This site asks a binder to cover exposed hydrocarbon while accommodating the charged groups around it. The target, an acyl carrier protein from Verrucomicrobiota, presents small and branched nonpolar side chains among acidic ones on its helices, with a phenylalanine and a leucine on a neighbouring loop. Burying such a surface is favorable only if nearby polar groups keep their water or find new partners.

Target sequence: MNDKLLVIVNQVRANKALPLLPALESTDRLREDLGFESLDLAELTVRIEEEFGVDVFADGLVNTVGEIHDRLTGSRKG

Starting binder sequence: SESRRIYERGERLIRVFENLLRLFDLSPDIAAKIRELVAKMKDILKKNKPDDLSEKEIKDLQDYIQAAIDILIFN

Predicted structure:
């Protein structure tokens, strides 16, 4: 379930020459723990939208992997 | 159809790119390049119905999308 998101995070980390992660934790912070800057977060959003059909920043910024999961699991269901 | 699929992908990515431009403080050079590519994508979409993209327009739209993505990756 979480493995597609891990692949995407690791694609973005590889573009920064950062080591790949073996797993994601819900408490991992996108900037402080995953090492992402604004341009990396923009790349992340595009890759997530391509995979899941969801713009996770559509309703504002999120800060953690857990918040991304919340937006992916249909918290935007109308 | 492949035309409709690529058309709809263009619509989604236009919205994503425009939202990113509002949310993130991208450098002026990067933002300008992305805005130009989005404008070219919009020009193709507004001239056509989703099922009516020509082979060239499909290629051009895909190329604009990829160029914008490459800017984010390779900046």

All structures and binding effects here are computed and await experimental testing.

The binder starts with its first and third helices against the target, and the loop after its first helix adds further contacts. Every replacement is made in the binder, and each variant is compared with the baseline, the best design so far.

## Variant 1: positions 23 and 73

With Leu23 to Asn and Ile73 to Tyr, predicted binding is greatly improved. On the first helix, Leu23 lies against target Phe57 and Leu61; Asn keeps the Leu61 contact and hydrogen bonds to the Phe57 backbone, a bond that binder Asn19 gives up. On the third helix, Ile73 touches only target Glu43, whereas Tyr also reaches Val46 and Arg47, hydrogen bonds to Glu50 and makes a backbone hydrogen bond with Asn15. Binder Asp25 gains a backbone hydrogen bond with target Ser38.

A ring tipped with a hydroxyl plausibly suits this mixed surface, though the credit cannot be divided between the replacements. Both enter the baseline.

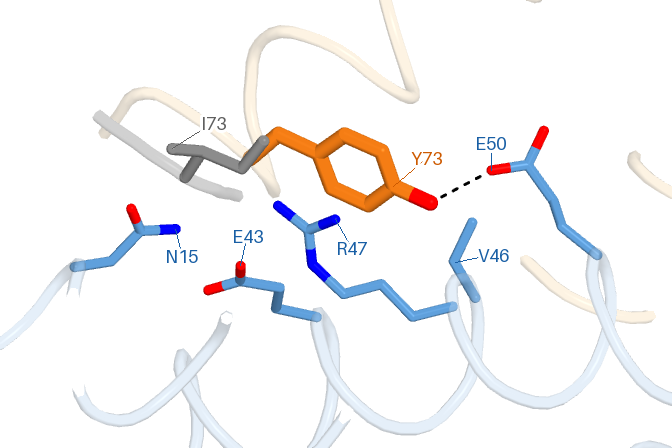
Ile73 to Tyr, with the old side chain in gray, the new one in orange and target Asn15, Glu43, Val46, Arg47 and Glu50 in blue. Throughout, dashed lines are the polar contacts of just the one model drawn; the text counts only contacts that most of the models share.

## Variant 2: positions 26 and 30

Leu26 to Phe with Ile30 to Tyr is predicted to be very harmful. In the baseline, loop residue Leu26 touches target Ser38 and Leu39, and Ile30 on the second helix also meets Leu39. The variant has no reliable bound arrangement. Two aromatic rings may be too bulky around that leucine, and neither is kept.

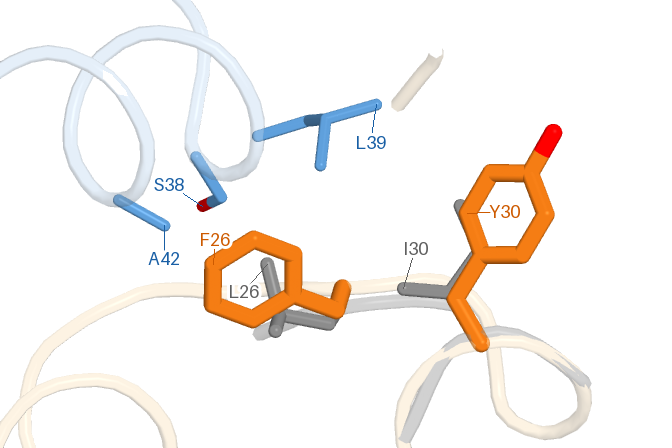
Leu26 to Phe and Ile30 to Tyr, overlaid on the baseline pose near target Ser38, Leu39 and Ala42.

## Variant 3: positions 20 and 26

After Leu20 to Val and Leu26 to Val, predicted binding is much weaker. Position 20, on the first helix, still meets target Ala42. Val26, however, only grazes target Leu39 and loses Ser38, and the bond from binder Asp25 to Ser38 disappears. The shorter side chain seems to lack the necessary reach, although Val20 may contribute to the loss. Both leucines stay.

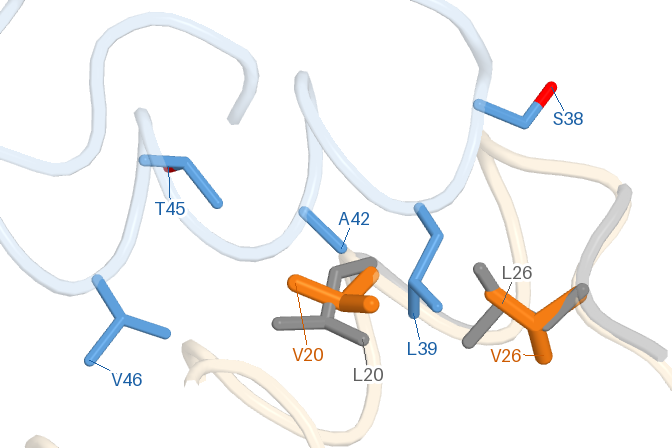
Leu20 to Val and Leu26 to Val beside target Ser38, Leu39, Ala42, Thr45 and Val46.

## Variant 4: positions 13 and 72

The variant carrying Leu13 to Ala and Leu72 to Phe ranks far lower. Leu13, on the first helix, only brushes target Glu49, while Leu72, on the third, rests on target Ala42 and Val46. No dependable complex emerges after the change. Phe might crowd the target helix, or Ala might loosen the binder's own packing. The baseline stands.

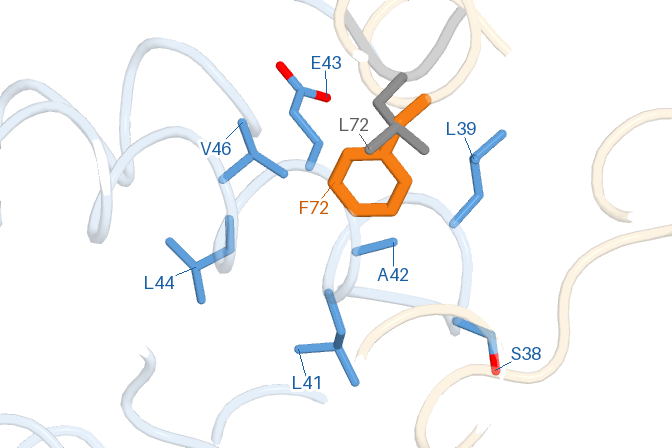
Leu72 to Phe, superimposed on the baseline pose near target Ala42, Glu43 and Val46.

## Variant 5: position 69

Ile69 to Tyr leaves predicted binding essentially unchanged. Either side chain, projecting from the third helix, contacts target Val46. Binder Phe17 now also leans on Val46, but binder Arg9 loses its salt bridge to target Glu50, and binder Leu72 leaves target Ala42. These shifts may roughly cancel, and Ile remains.

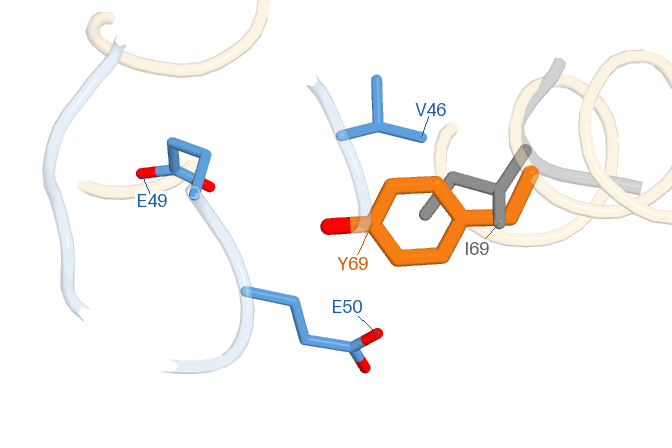
Ile69 to Tyr beside target Val46, Glu49 and Glu50.

## Variant 6: positions 17 and 30

Predicted binding is sharply reduced by Phe17 to Trp together with Ile30 to Ala. Phe17, on the first helix, has only a glancing contact with target Val46, and Ile30 helps cover target Leu39. The variant cannot be placed with confidence. Ala probably leaves Leu39 less covered, and Trp may not fit between the binder's helices. Both are discarded.

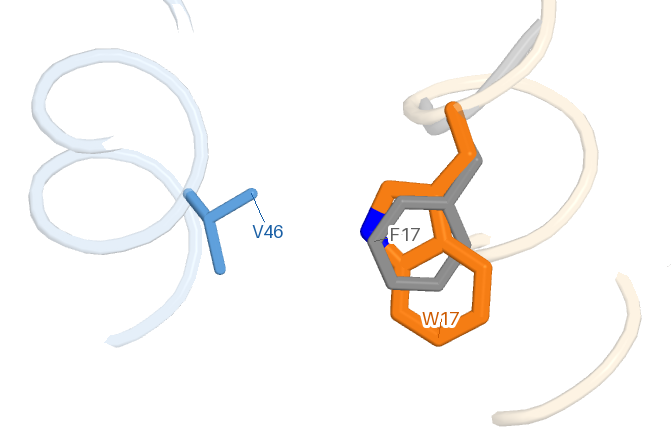
Phe17 to Trp, laid onto the baseline pose next to target Val46.

## Variant 7: positions 16 and 73

With Val16 to Trp and Tyr73 to Lys, the binder is predicted to bind far more weakly. Val16, on the first helix, sits against target Glu49 and Asp55, and Tyr73 spans the surface from target Glu43 to Glu50. The resulting pose is too uncertain to interpret. Trp may overfill a small space, while Lys gives up the ring's broad contact. Neither carries forward.

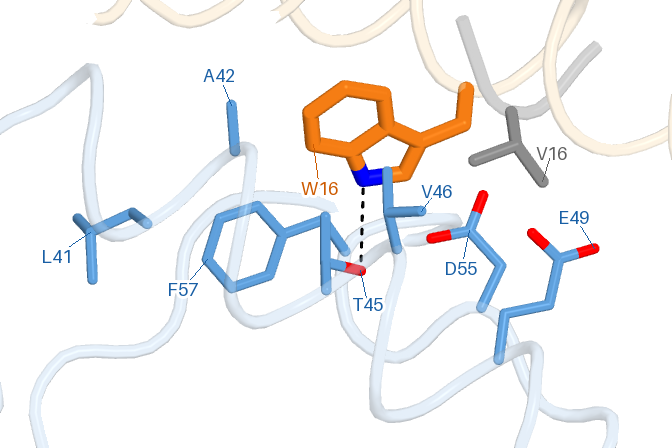
Val16 to Trp among target residues including Thr45, Val46, Glu49, Asp55 and Phe57.

## Variant 8: positions 17 and 73

Phe17 to Leu combined with Tyr73 to Lys ranks much lower. Leu17 has no consistent contact with the target. Lys73 loses the tyrosine's packing and hydrogen bonds and puts a positive charge near target Arg47. Other contacts also vanish: binder Asn19 with target Asp55, binder Phe24 with target Ala42, and binder Asp25 with target Ser38.

Repulsion from Arg47 would fit both Lys73 variants, though neither tests that replacement alone. Even an acidic surface can have spots that disfavor a cation. The baseline is retained.

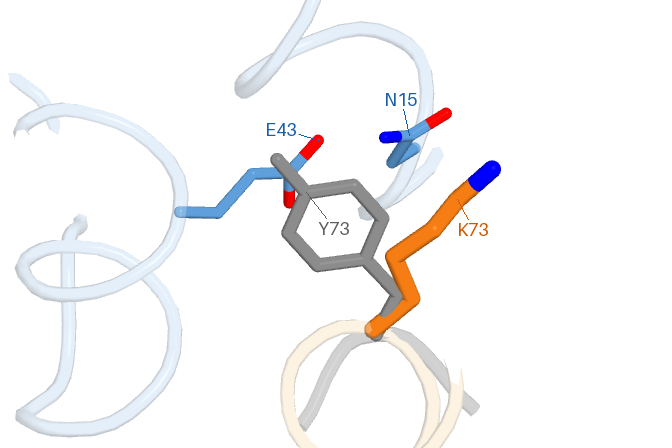
Tyr73 to Lys near target Asn15 and Glu43, with the baseline binder laid onto the new pose.

## Variant 9: positions 20 and 24

Making Leu20 to Ala and Phe24 to Asp weakens predicted binding severely. Leu20 covers target Ala42, and loop residue Phe24 nestles among target Ser38, Leu41, Ala42, Phe57 and Leu61. No credible binding mode remains. The likely reason is that the pair strips away nonpolar surface and brings a carboxylate to a greasy patch, where shedding water is costly. Both are dropped.

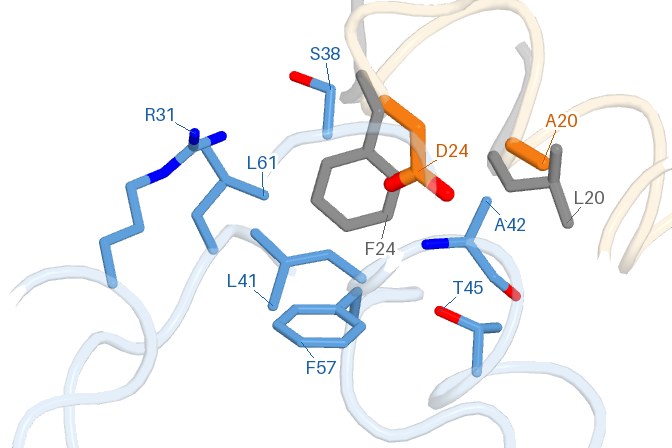
Phe24 to Asp and Leu20 to Ala, overlaid on the baseline pose near target Ser38, Leu41, Ala42, Phe57 and Leu61.

## Variant 10: positions 24 and 75

For Phe24 to Val with Asn75 to Gln, predicted binding is greatly reduced. Asn75, the binder's last residue, normally touches target Leu39, while Phe24 fills the patch beside target Leu41 and Phe57. The variant finds no trustworthy placement. Val is nonpolar but much smaller than Phe, which suggests that size matters at position 24, although Gln75 could share responsibility. The baseline keeps Phe and Asn.

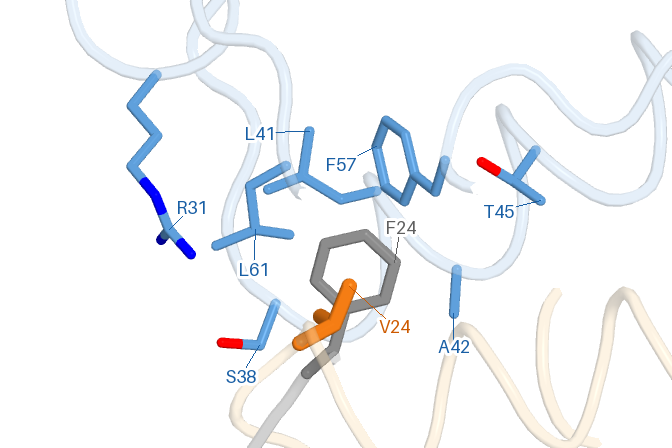
Phe24 to Val beside target Ser38, Leu41, Ala42, Phe57 and Leu61.

## Variant 11: positions 12 and 13

Arg12 to Lys with Leu13 to Met is predicted to be helpful. On the first helix, Arg12 forms a salt bridge with target Glu49. Lys preserves it, lies along Glu49 and adds a hydrogen bond to the backbone of target Gly53. Met13, like Leu, only skims Glu49. Meanwhile binder Arg9 loses its bridge to target Glu50, and binder Tyr73 its contact with target Glu43.

The compact ammonium group of Lys may fit better between the acid and the loop backbone, but an effect of Met is not excluded. Both join the baseline.

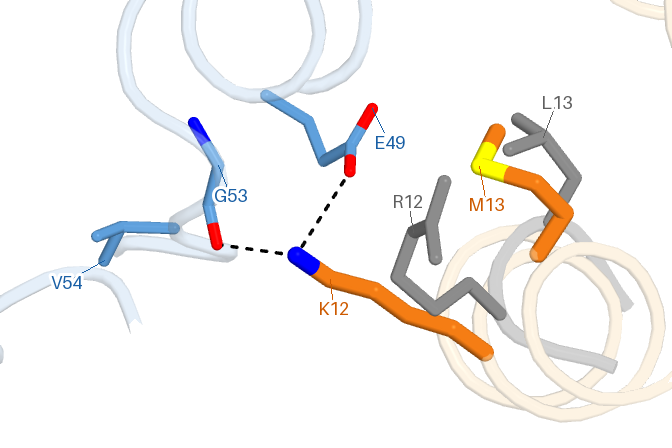
Arg12 to Lys and Leu13 to Met near target Glu49, Gly53 and Val54.

## Variant 12: positions 69 and 75

With Ile69 to Pro and Asn75 to Asp, the design ranks far lower. The binder adopts another pose, in which Pro69 meets target Leu39 and Asp75 loses the contact Asn had there. Ile69 has no persistent target contact in this baseline, so the damage may be indirect: proline lacks the backbone NH that a helix needs. Extra negative charge near an acidic target may also hurt. Neither is adopted.

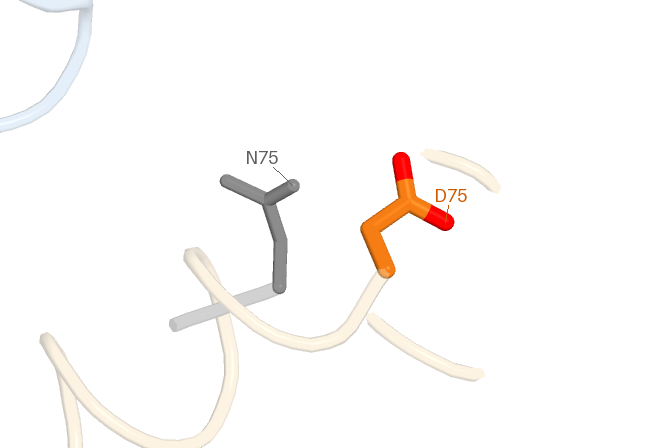
Asn75 to Asp, with the baseline binder laid onto the new pose and no target residue close enough to draw.

## Variant 13: positions 16 and 34

Predicted binding is much weaker after Val16 to Ala and Ile34 to Val. Val16 touches target Asp55, and Ile34, on the second helix, has no regular target partner. The variant's position on the target is unresolved. These sparse contacts do not explain so large a loss, though trimming both side chains could loosen the interface or the fold. The baseline holds.

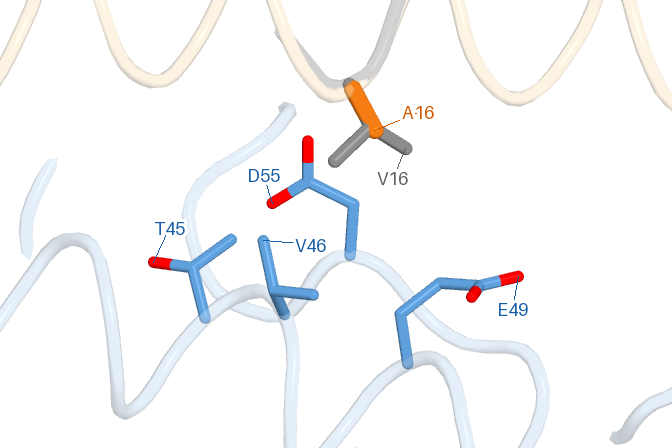
Val16 to Ala, superimposed on the baseline pose near target Thr45, Val46, Glu49 and Asp55.

## Variant 14: positions 12 and 23

Lys12 to Arg plus Asn23 to Arg reduces predicted binding. The pose shifts, and Arg12 trades the contacts with target Glu49 and Gly53 for a salt bridge to Glu50, close to the like charge of Arg47. Arg23 pairs with target Asp55 and lies against Phe57, giving up the backbone hydrogen bond and the Leu61 contact. The new salt bridges apparently do not repay what is lost, so Lys and Asn stay.

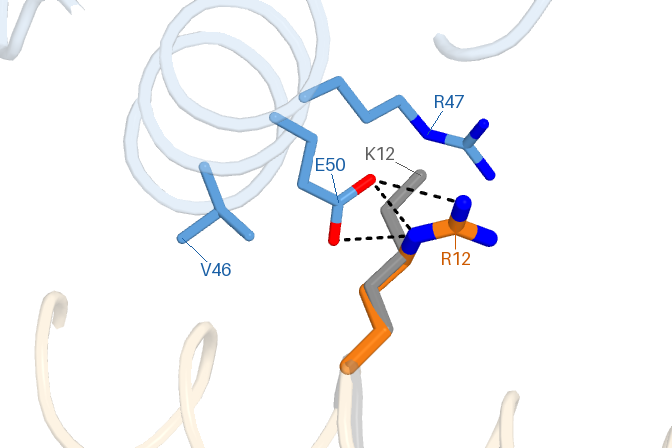
Lys12 to Arg near target Val46, Arg47 and Glu50, with the baseline binder laid onto the new pose.

## Variant 15: position 43

Changing binder Asp43 to Glu is predicted to be harmless, with about the same rank. Neither side chain on the second helix makes a lasting contact with the target, and the charge is conserved, so little effect is expected. Asp is retained.

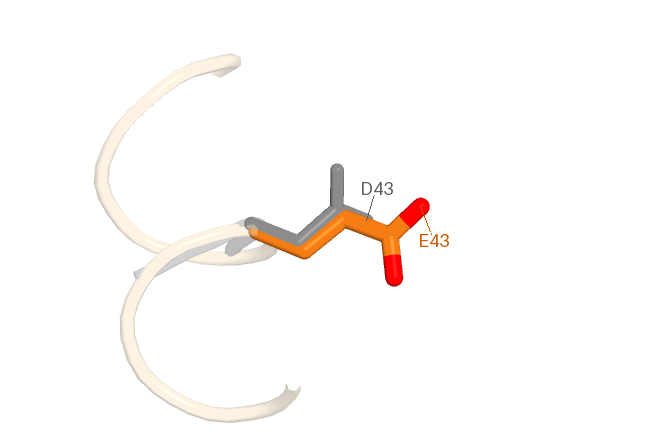
Binder Asp43 to Glu, with no target residue near enough to draw.

## Variant 16: position 69

With Ile69 to Lys, the binder is predicted to bind more tightly. Where Ile has no stable contact, Lys lays its chain against target Val46 and forms a salt bridge with Glu50. Binder Leu72 and Tyr73 both gain contact with target Glu43. This replacement is made alone, so the gain belongs to it. Lys probably succeeds by combining a nonpolar stem with a charged tip, whereas Tyr69 reaches Val46 without pairing with Glu50. It becomes the baseline.

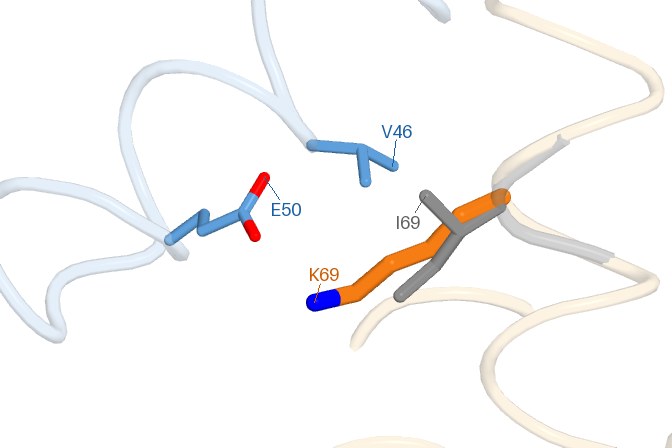
Ile69 to Lys beside target Val46 and Glu50.

## What the predictions favor

The best design is variant 16, which ranks far above the start and has a confidently predicted interface. It carries Arg12 to Lys, Leu13 to Met, Leu23 to Asn, Ile69 to Lys and Ile73 to Tyr.

Final binder sequence: SESRRIYERGEKMIRVFENLLRNFDLSPDIAAKIRELVAKMKDILKKNKPDDLSEKEIKDLQDYIQAAKDILYFN

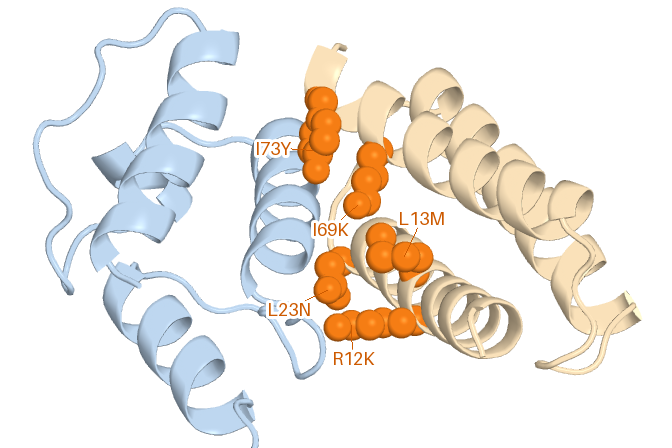
The whole final complex, with the target in pale blue, the binder in pale orange and side chains that differ from the start as orange spheres.

The predictions favor a closely fitted nonpolar center. Binder Phe24 supplies a large ring against target Leu41, Phe57 and Leu61. Binder Leu20, Leu26, Ile30 and Leu72 supply medium-sized aliphatic side chains over target Leu39, Ala42 and Val46, with the compact binder Val16 beside target Asp55.

Around this center, they favor polar groups matched to particular partners. Binder Lys12 and Arg9 pair with target Glu49, and binder Lys69 with target Glu50. The amides of binder Asn19 and Asn23 meet target Asp55 and the Phe57 backbone, respectively. Binder Tyr73 offers both a ring for target Val46 and Arg47 and a hydrogen bond for Glu50.

They disfavor shrinking the central side chains or swapping the aliphatic ones for aromatic rings, an acid at binder position 24, a positive charge near target Arg47, and proline in the third helix. Those cautions all come from paired replacements, so the share of each position remains an inference.